Side-chain swaps in a minibinder against succinate dehydrogenase assembly factor 2

The binder covered a helical, largely basic surface of succinate dehydrogenase assembly factor 2 from Pseudovibrio, where arginines flank a tyrosine. All structures and outcomes were computed, and none was checked by experiment.

Target sequence: MDQNENIQLENRRKRMIYRCEHRGMKEMDLLLGSYARAHIPQMDGGQLDAFEAFMSLQDQDLYAWFIGSKPIPAEHNTPLFQQVLAFYRDQLNEKL

Starting binder, 85 residues: HYEIKKGEPAYLVFYDPNAKTQYADVSESPLTQSEVNHAIDNGSDYLVAFVDENGNVTVKGKPKGKATVTVRTKSGKEKTVEYEQ

Here is the predicted structure of the unmutated complex.
């Protein structure tokens, strides 16, 4: 059971990374794909649940919130969103 | 080309030939048509499980070989099918 649970957890991580990399919007493919590769391998099941809910949001909404063209709704301004936003901003700092 | 039929949502399955079975979970978000095409055409490590309204499972993919695929329903019941290509 523990071996099978570990295999399934790792395969879930791989599926989630794949879906982050192939969302169909280049900006989000790159941002979420990079974040997913860096962070999903370290997530436990509860963190994966939260990230799966996050990655299921509409790309147009996520991108608008990340670039600041729309304010982040309070219900989506979670610690996870802030971590992804900080990651995005770190990628941008090389241009200033 | 694998067109998603209405009432037959598709789910991503990681192909692992060393595993006893490969798992899909219908509680996950179904794949879009673009994701199905991409996974089957470009994803040598992936299979796609199609689940109809009666719980019948069809598995498609690019990997050559055999695999057992287990689909976990929302009730927690499991259904197992064979993939071979």

At the start, the binder's first strand laid Leu12 against target Arg15 and Tyr18, and Phe14 against target Asn11 and Lys14. Binder Glu28 and Glu35 formed salt bridges with target Arg15 and Arg19, respectively. Each trial was compared with the working design, the best found up to that point.

Trial 1. Changing phenylalanine 14 to isoleucine and alanine 39 to isoleucine gave a design that ranked better, and both swaps were kept. On the first strand, Ile14 retained the contacts with target Asn11 and Lys14 and added Arg15. On the helix, Ile39 met target Tyr18, as alanine had. Branched hydrocarbon may suit the aliphatic stems of lysine and arginine, but neither swap was tested alone.

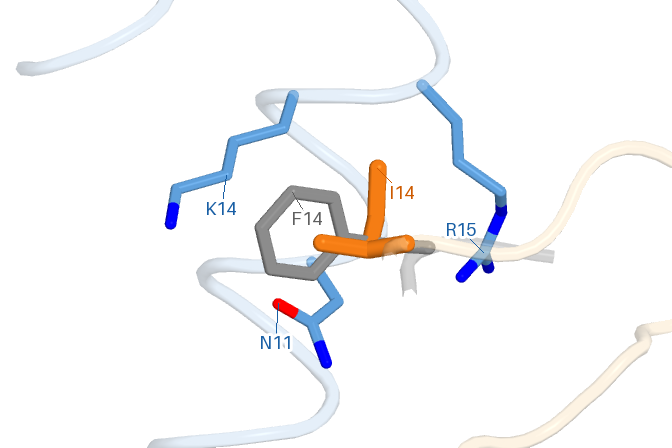
Phenylalanine 14 to isoleucine beside target Asn11, Lys14 and Arg15, with the old side chain gray, the new one orange and target residues blue. In every panel, a dashed line is a polar contact in that particular model; the text counts only contacts that most of the models share.

Trial 2. With serine 34 to arginine, the design was predicted to bind better, and the swap was carried forward. This helix position had made no steady contact. Arginine lay against target Arg23 and Gly24 and hydrogen-bonded to the backbone of His22 and Arg23, its length presumably bringing that loop within reach.

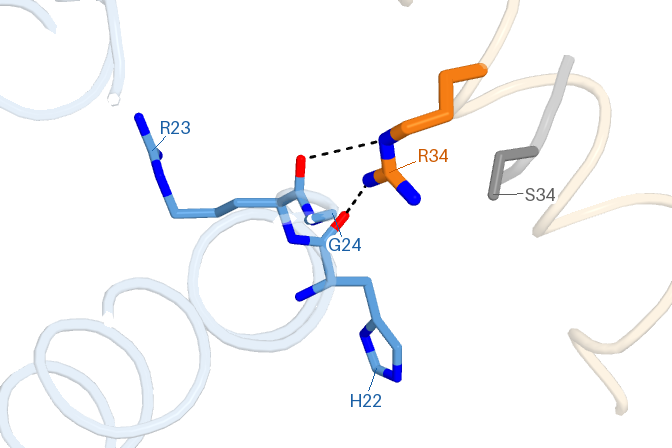
Serine 34 to arginine, with target His22, Arg23 and Gly24.

Trial 3. Isoleucine 14 to glutamine, together with glutamate 28 to histidine, ranked far worse. Gln14 lost touch with target Lys14. In the binder's loop, His28 gave up the Arg15 salt bridge for a hydrogen bond to target Arg12 and contact with Glu52. Binder Ser29 gained a backbone hydrogen bond to Glu52, while binder Tyr23 left target Gln8. The new contacts apparently could not replace the old.

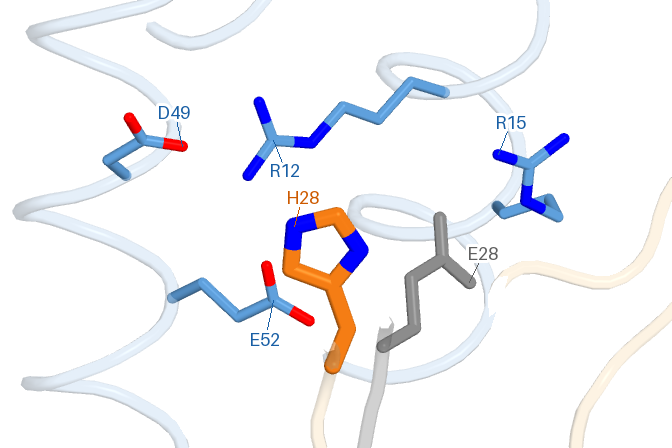
Glutamate 28 to histidine, with target Arg12, Arg15 and Glu52.

Trial 4. Trimming isoleucine 39 to valine ranked better, and valine entered the working design. Both residues rested against target Tyr18, and binder Arg34 lost its bond to the target His22 backbone. The contacts did not explain the gain, though the smaller side chain may have fitted the ring more easily.

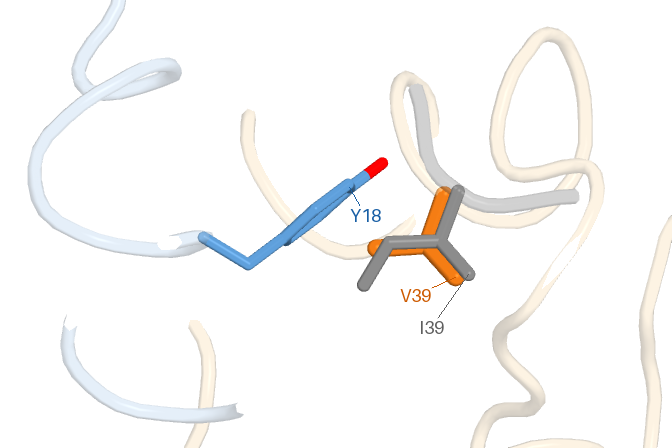
Isoleucine 39 to valine beside target Tyr18.

Trial 5. A variant carrying valine 13 to leucine and glutamate 28 to methionine was predicted to bind worse. Strand position 13 only grazed target Arg15 in either form. Met28 lay against target Arg15 and Glu52 but could form no salt bridge, a likely cost. A hydrogen bond that the working design made from Gln22 to target Asn11 also disappeared.

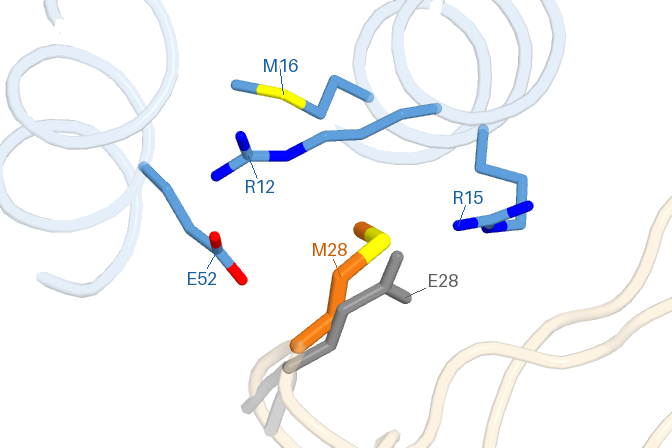
Glutamate 28 to methionine, with target Arg12, Arg15, Met16 and Glu52.

Trial 6. Glutamate 35 to glutamine ranked worse. The neutral amide on the binder's helix exchanged the salt bridge with target Arg19 for a hydrogen bond to the His22 backbone. Binder Leu12 and Ser29 also lost their Arg19 contacts, and Gln22 its bond to target Asn11. Since the side chains are similar in size, the charge probably held Arg19 in place for its other partners.

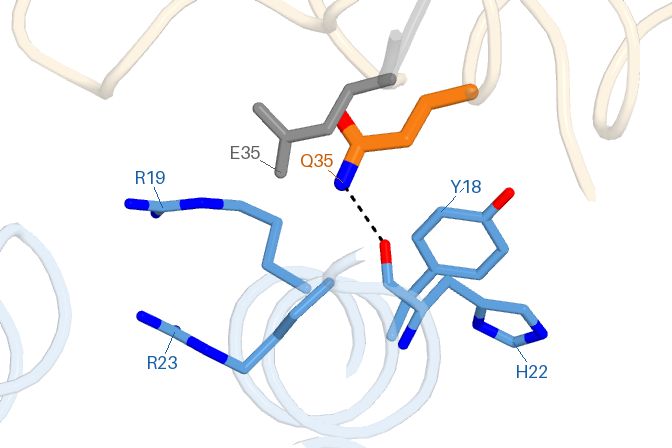
Glutamate 35 to glutamine, with target Tyr18, Arg19, His22 and Arg23.

Trial 7. Returning arginine 34 to serine left the ranking about the same, and the working design kept arginine. Serine merely brushed target Arg23 and Gly24, without the hydrogen bond to the Arg23 backbone. That bond seemed to matter little here, despite the gain in trial 2.

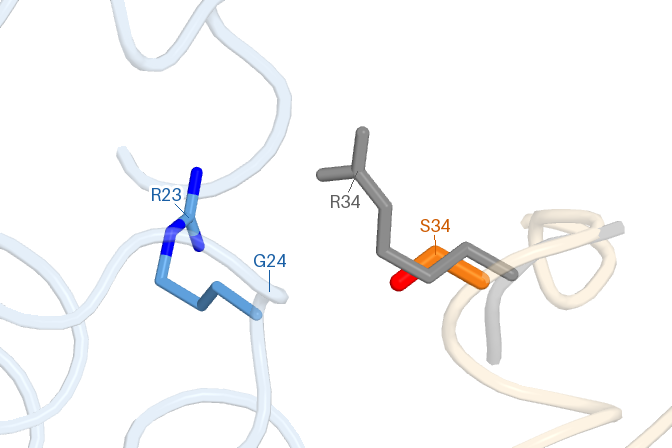
Arginine 34 to serine, with target Arg23 and Gly24.

Trial 8. The pairing of leucine 12 to valine with isoleucine 14 to proline ranked far worse. The variant could not be placed reliably on the target. The original strand residues had together covered target Asn11, Lys14, Arg15, Tyr18 and Arg19. Valine has less reach, and proline lacks the amide hydrogen used in strand pairing, so either could have been responsible.

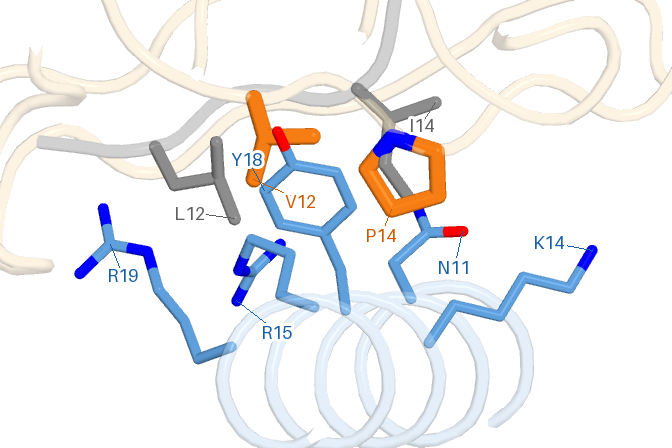
Leucine 12 to valine and isoleucine 14 to proline, with target Asn11, Lys14, Arg15, Tyr18 and Arg19.

Trial 9. With serine 29 to valine and leucine 31 to phenylalanine, the design was predicted to bind far worse. In the loop, Val29 kept the backbone hydrogen bond to target Arg19 and also leaned against that residue. Phe31 extended leucine's Arg19 contact to target Tyr18, but binder Leu12 lost Arg19. The added bulk may have crowded this arginine.

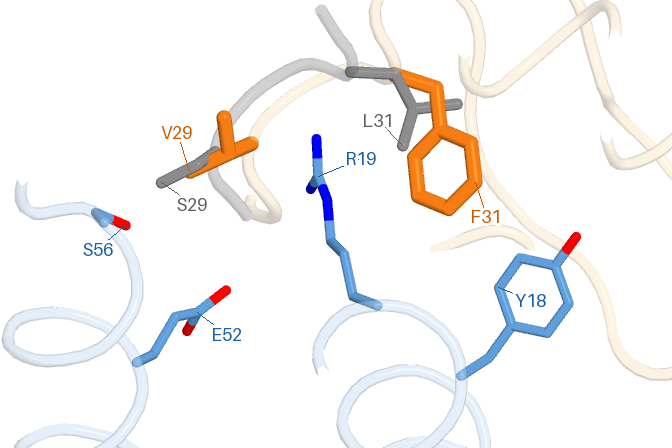
Serine 29 to valine and leucine 31 to phenylalanine, with target Tyr18, Arg19, Glu52 and Ser56.

Trial 10. Glutamate 35 to tyrosine ranked far worse, and no dependable binding position emerged. A large, neutral ring had replaced the acid that paired with target Arg19. As with glutamine, the missing charge was a likely cause, perhaps compounded by size.

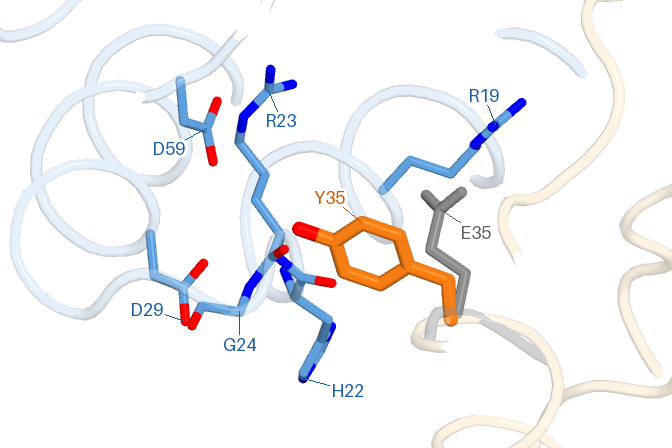
Glutamate 35 to tyrosine, laid onto the earlier design's pose, with target Arg19, His22, Arg23 and Gly24.

Trial 11. Exchanging arginine 34 for lysine made no appreciable difference to the ranking, and arginine stayed. Lysine preserved the charge but only skimmed target Arg23, with no bond to its backbone. Like serine, it suggested a tolerant position.

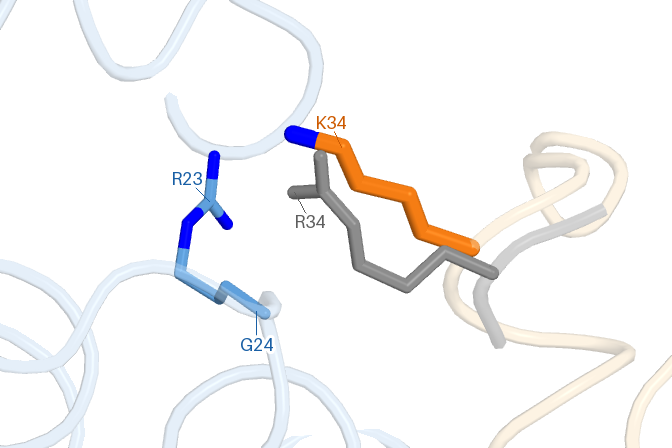
Arginine 34 to lysine, with target Arg23 and Gly24.

Trial 12. Combining valine 13 to isoleucine with glutamate 28 to glutamine ranked far worse. Ile13 lost valine's faint contact with target Arg15. Gln28 still touched Arg15 but without the salt bridge, and binder Gln22 again lost target Asn11. Every replacement of Glu28 had removed the charge and ranked lower, which pointed to the acid, although each came with a second swap.

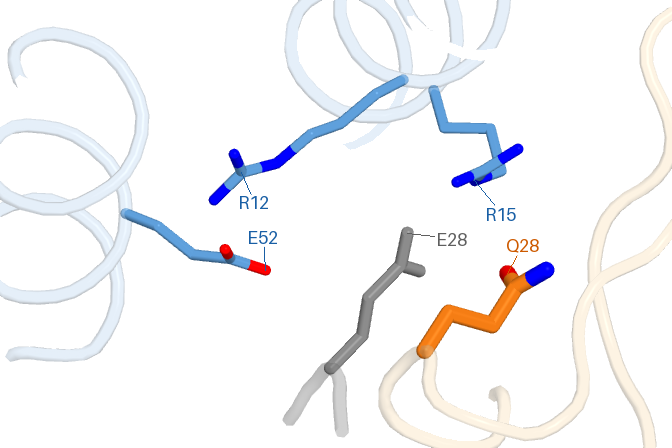
Glutamate 28 to glutamine, with target Arg12, Arg15 and Glu52.

Trial 13. The swap of glycine 43 to arginine was predicted to bind worse. This loop position went from grazing target Tyr18 to resting against it, and binder Arg34 regained its bond to the target His22 backbone. These added contacts did not account for the result. The loop may have needed glycine's flexibility, or another positive charge may have been unwelcome near a basic surface.

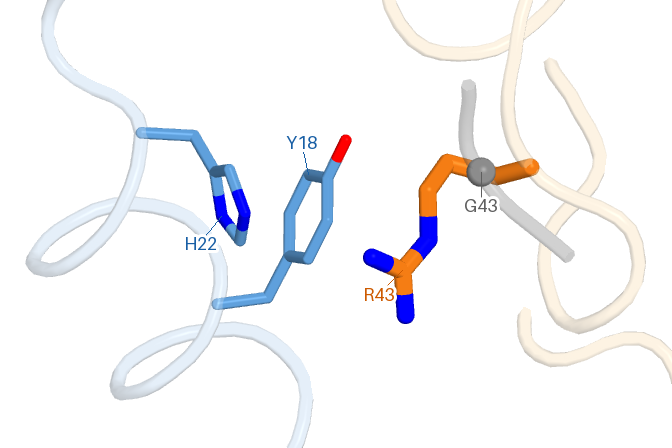
Glycine 43 to arginine, with target Tyr18 and His22.

Trial 14. Leucine 31 to glutamine, made alongside glutamate 35 to glycine, ranked far worse. The modelled complex had no trustworthy arrangement. Target Arg19 had been deprived of both a hydrophobic neighbour and its salt-bridge partner, and glycine may also have weakened the binder's helix.

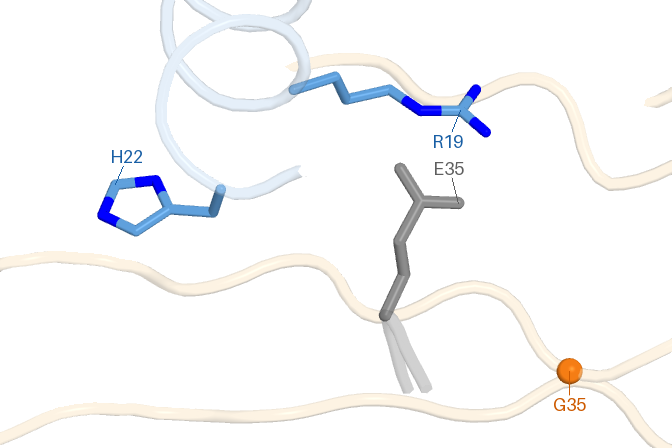
Glutamate 35 to glycine, laid onto the earlier design's pose, with target Arg19 and His22.

Trial 15. After serine 29 to isoleucine and histidine 38 to aspartate, the design was predicted to bind better, and both swaps were adopted. Ile29 kept the backbone hydrogen bond to target Arg19, added one to Glu52, and nestled against Glu52 and Ser56. On the helix, His38 had lain against target His22, whereas Asp38 only brushed it and Tyr18. Binder Arg34 recovered its His22 backbone bond and its close fit to target Arg23. The wider footprint or the added negative charge could each have helped.

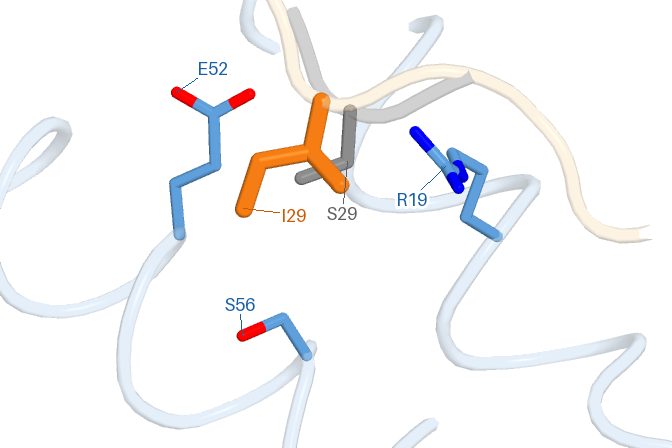
Serine 29 to isoleucine, with target Arg19, Glu52 and Ser56.

Trial 16. Isoleucine 29 to methionine, with tyrosine 46 to isoleucine, ranked worse. Met29 held the backbone bond to target Arg19 but lost Glu52 and Ser56, while Ile46, on the third strand, still met target Tyr18. Binder Tyr23 gained a backbone hydrogen bond with target Arg15, but binder Ile14 and Gln22 both lost Asn11. The flexible methionine may have fitted less snugly, though its effect was not isolated.

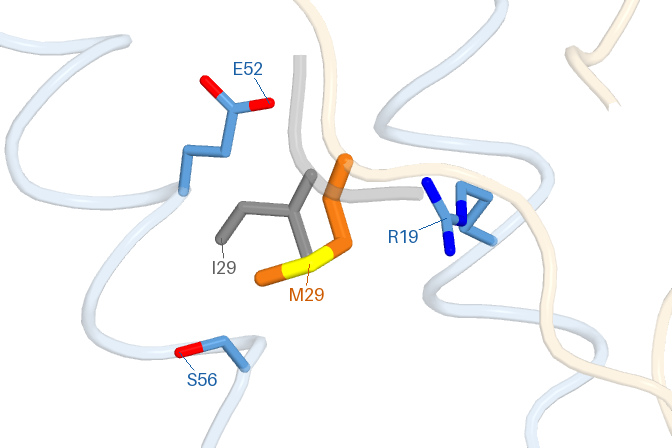
Isoleucine 29 to methionine, with target Arg19, Glu52 and Ser56.

The best design was that of trial 15, which ranked far better than the start and had a confidently predicted interface. It differed from the start at Ile14, Ile29, Arg34, Asp38 and Val39.

Final binder: HYEIKKGEPAYLVIYDPNAKTQYADVSEIPLTQREVNDVIDNGSDYLVAFVDENGNVTVKGKPKGKATVTVRTKSGKEKTVEYEQ

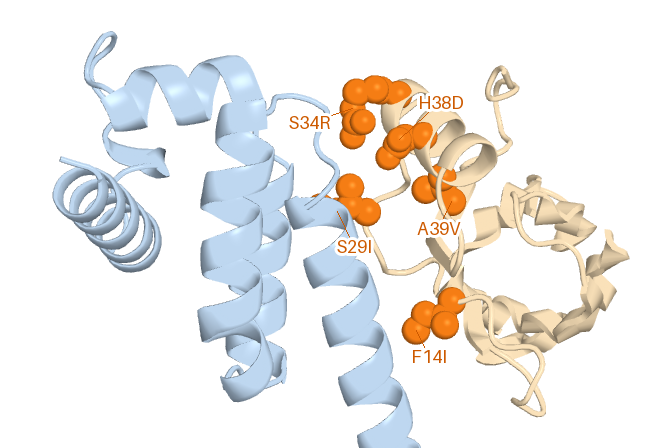
The whole final complex, with the target pale blue, the binder pale orange and side chains that differ from the start as orange spheres.

The predictions favored a binder that met target Arg15 and Arg19 with acids, Glu28 and Glu35, the latter having the more direct support. Around these arginines and target Tyr18, they favored aliphatic side chains: Leu12, Ile14, Leu31 and the small Val39, with binder Tyr46 also against Tyr18. Binder Ile29, adopted together with Asp38, extended the interface to target Glu52 and Ser56. Position 34 reached the neighbouring target loop as arginine but tolerated serine or lysine. The predictions disfavored neutralizing either acid and placing arginine at 43. On the weaker evidence of paired swaps, they also disfavored proline or glutamine at 14 and an aromatic or polar residue at 31.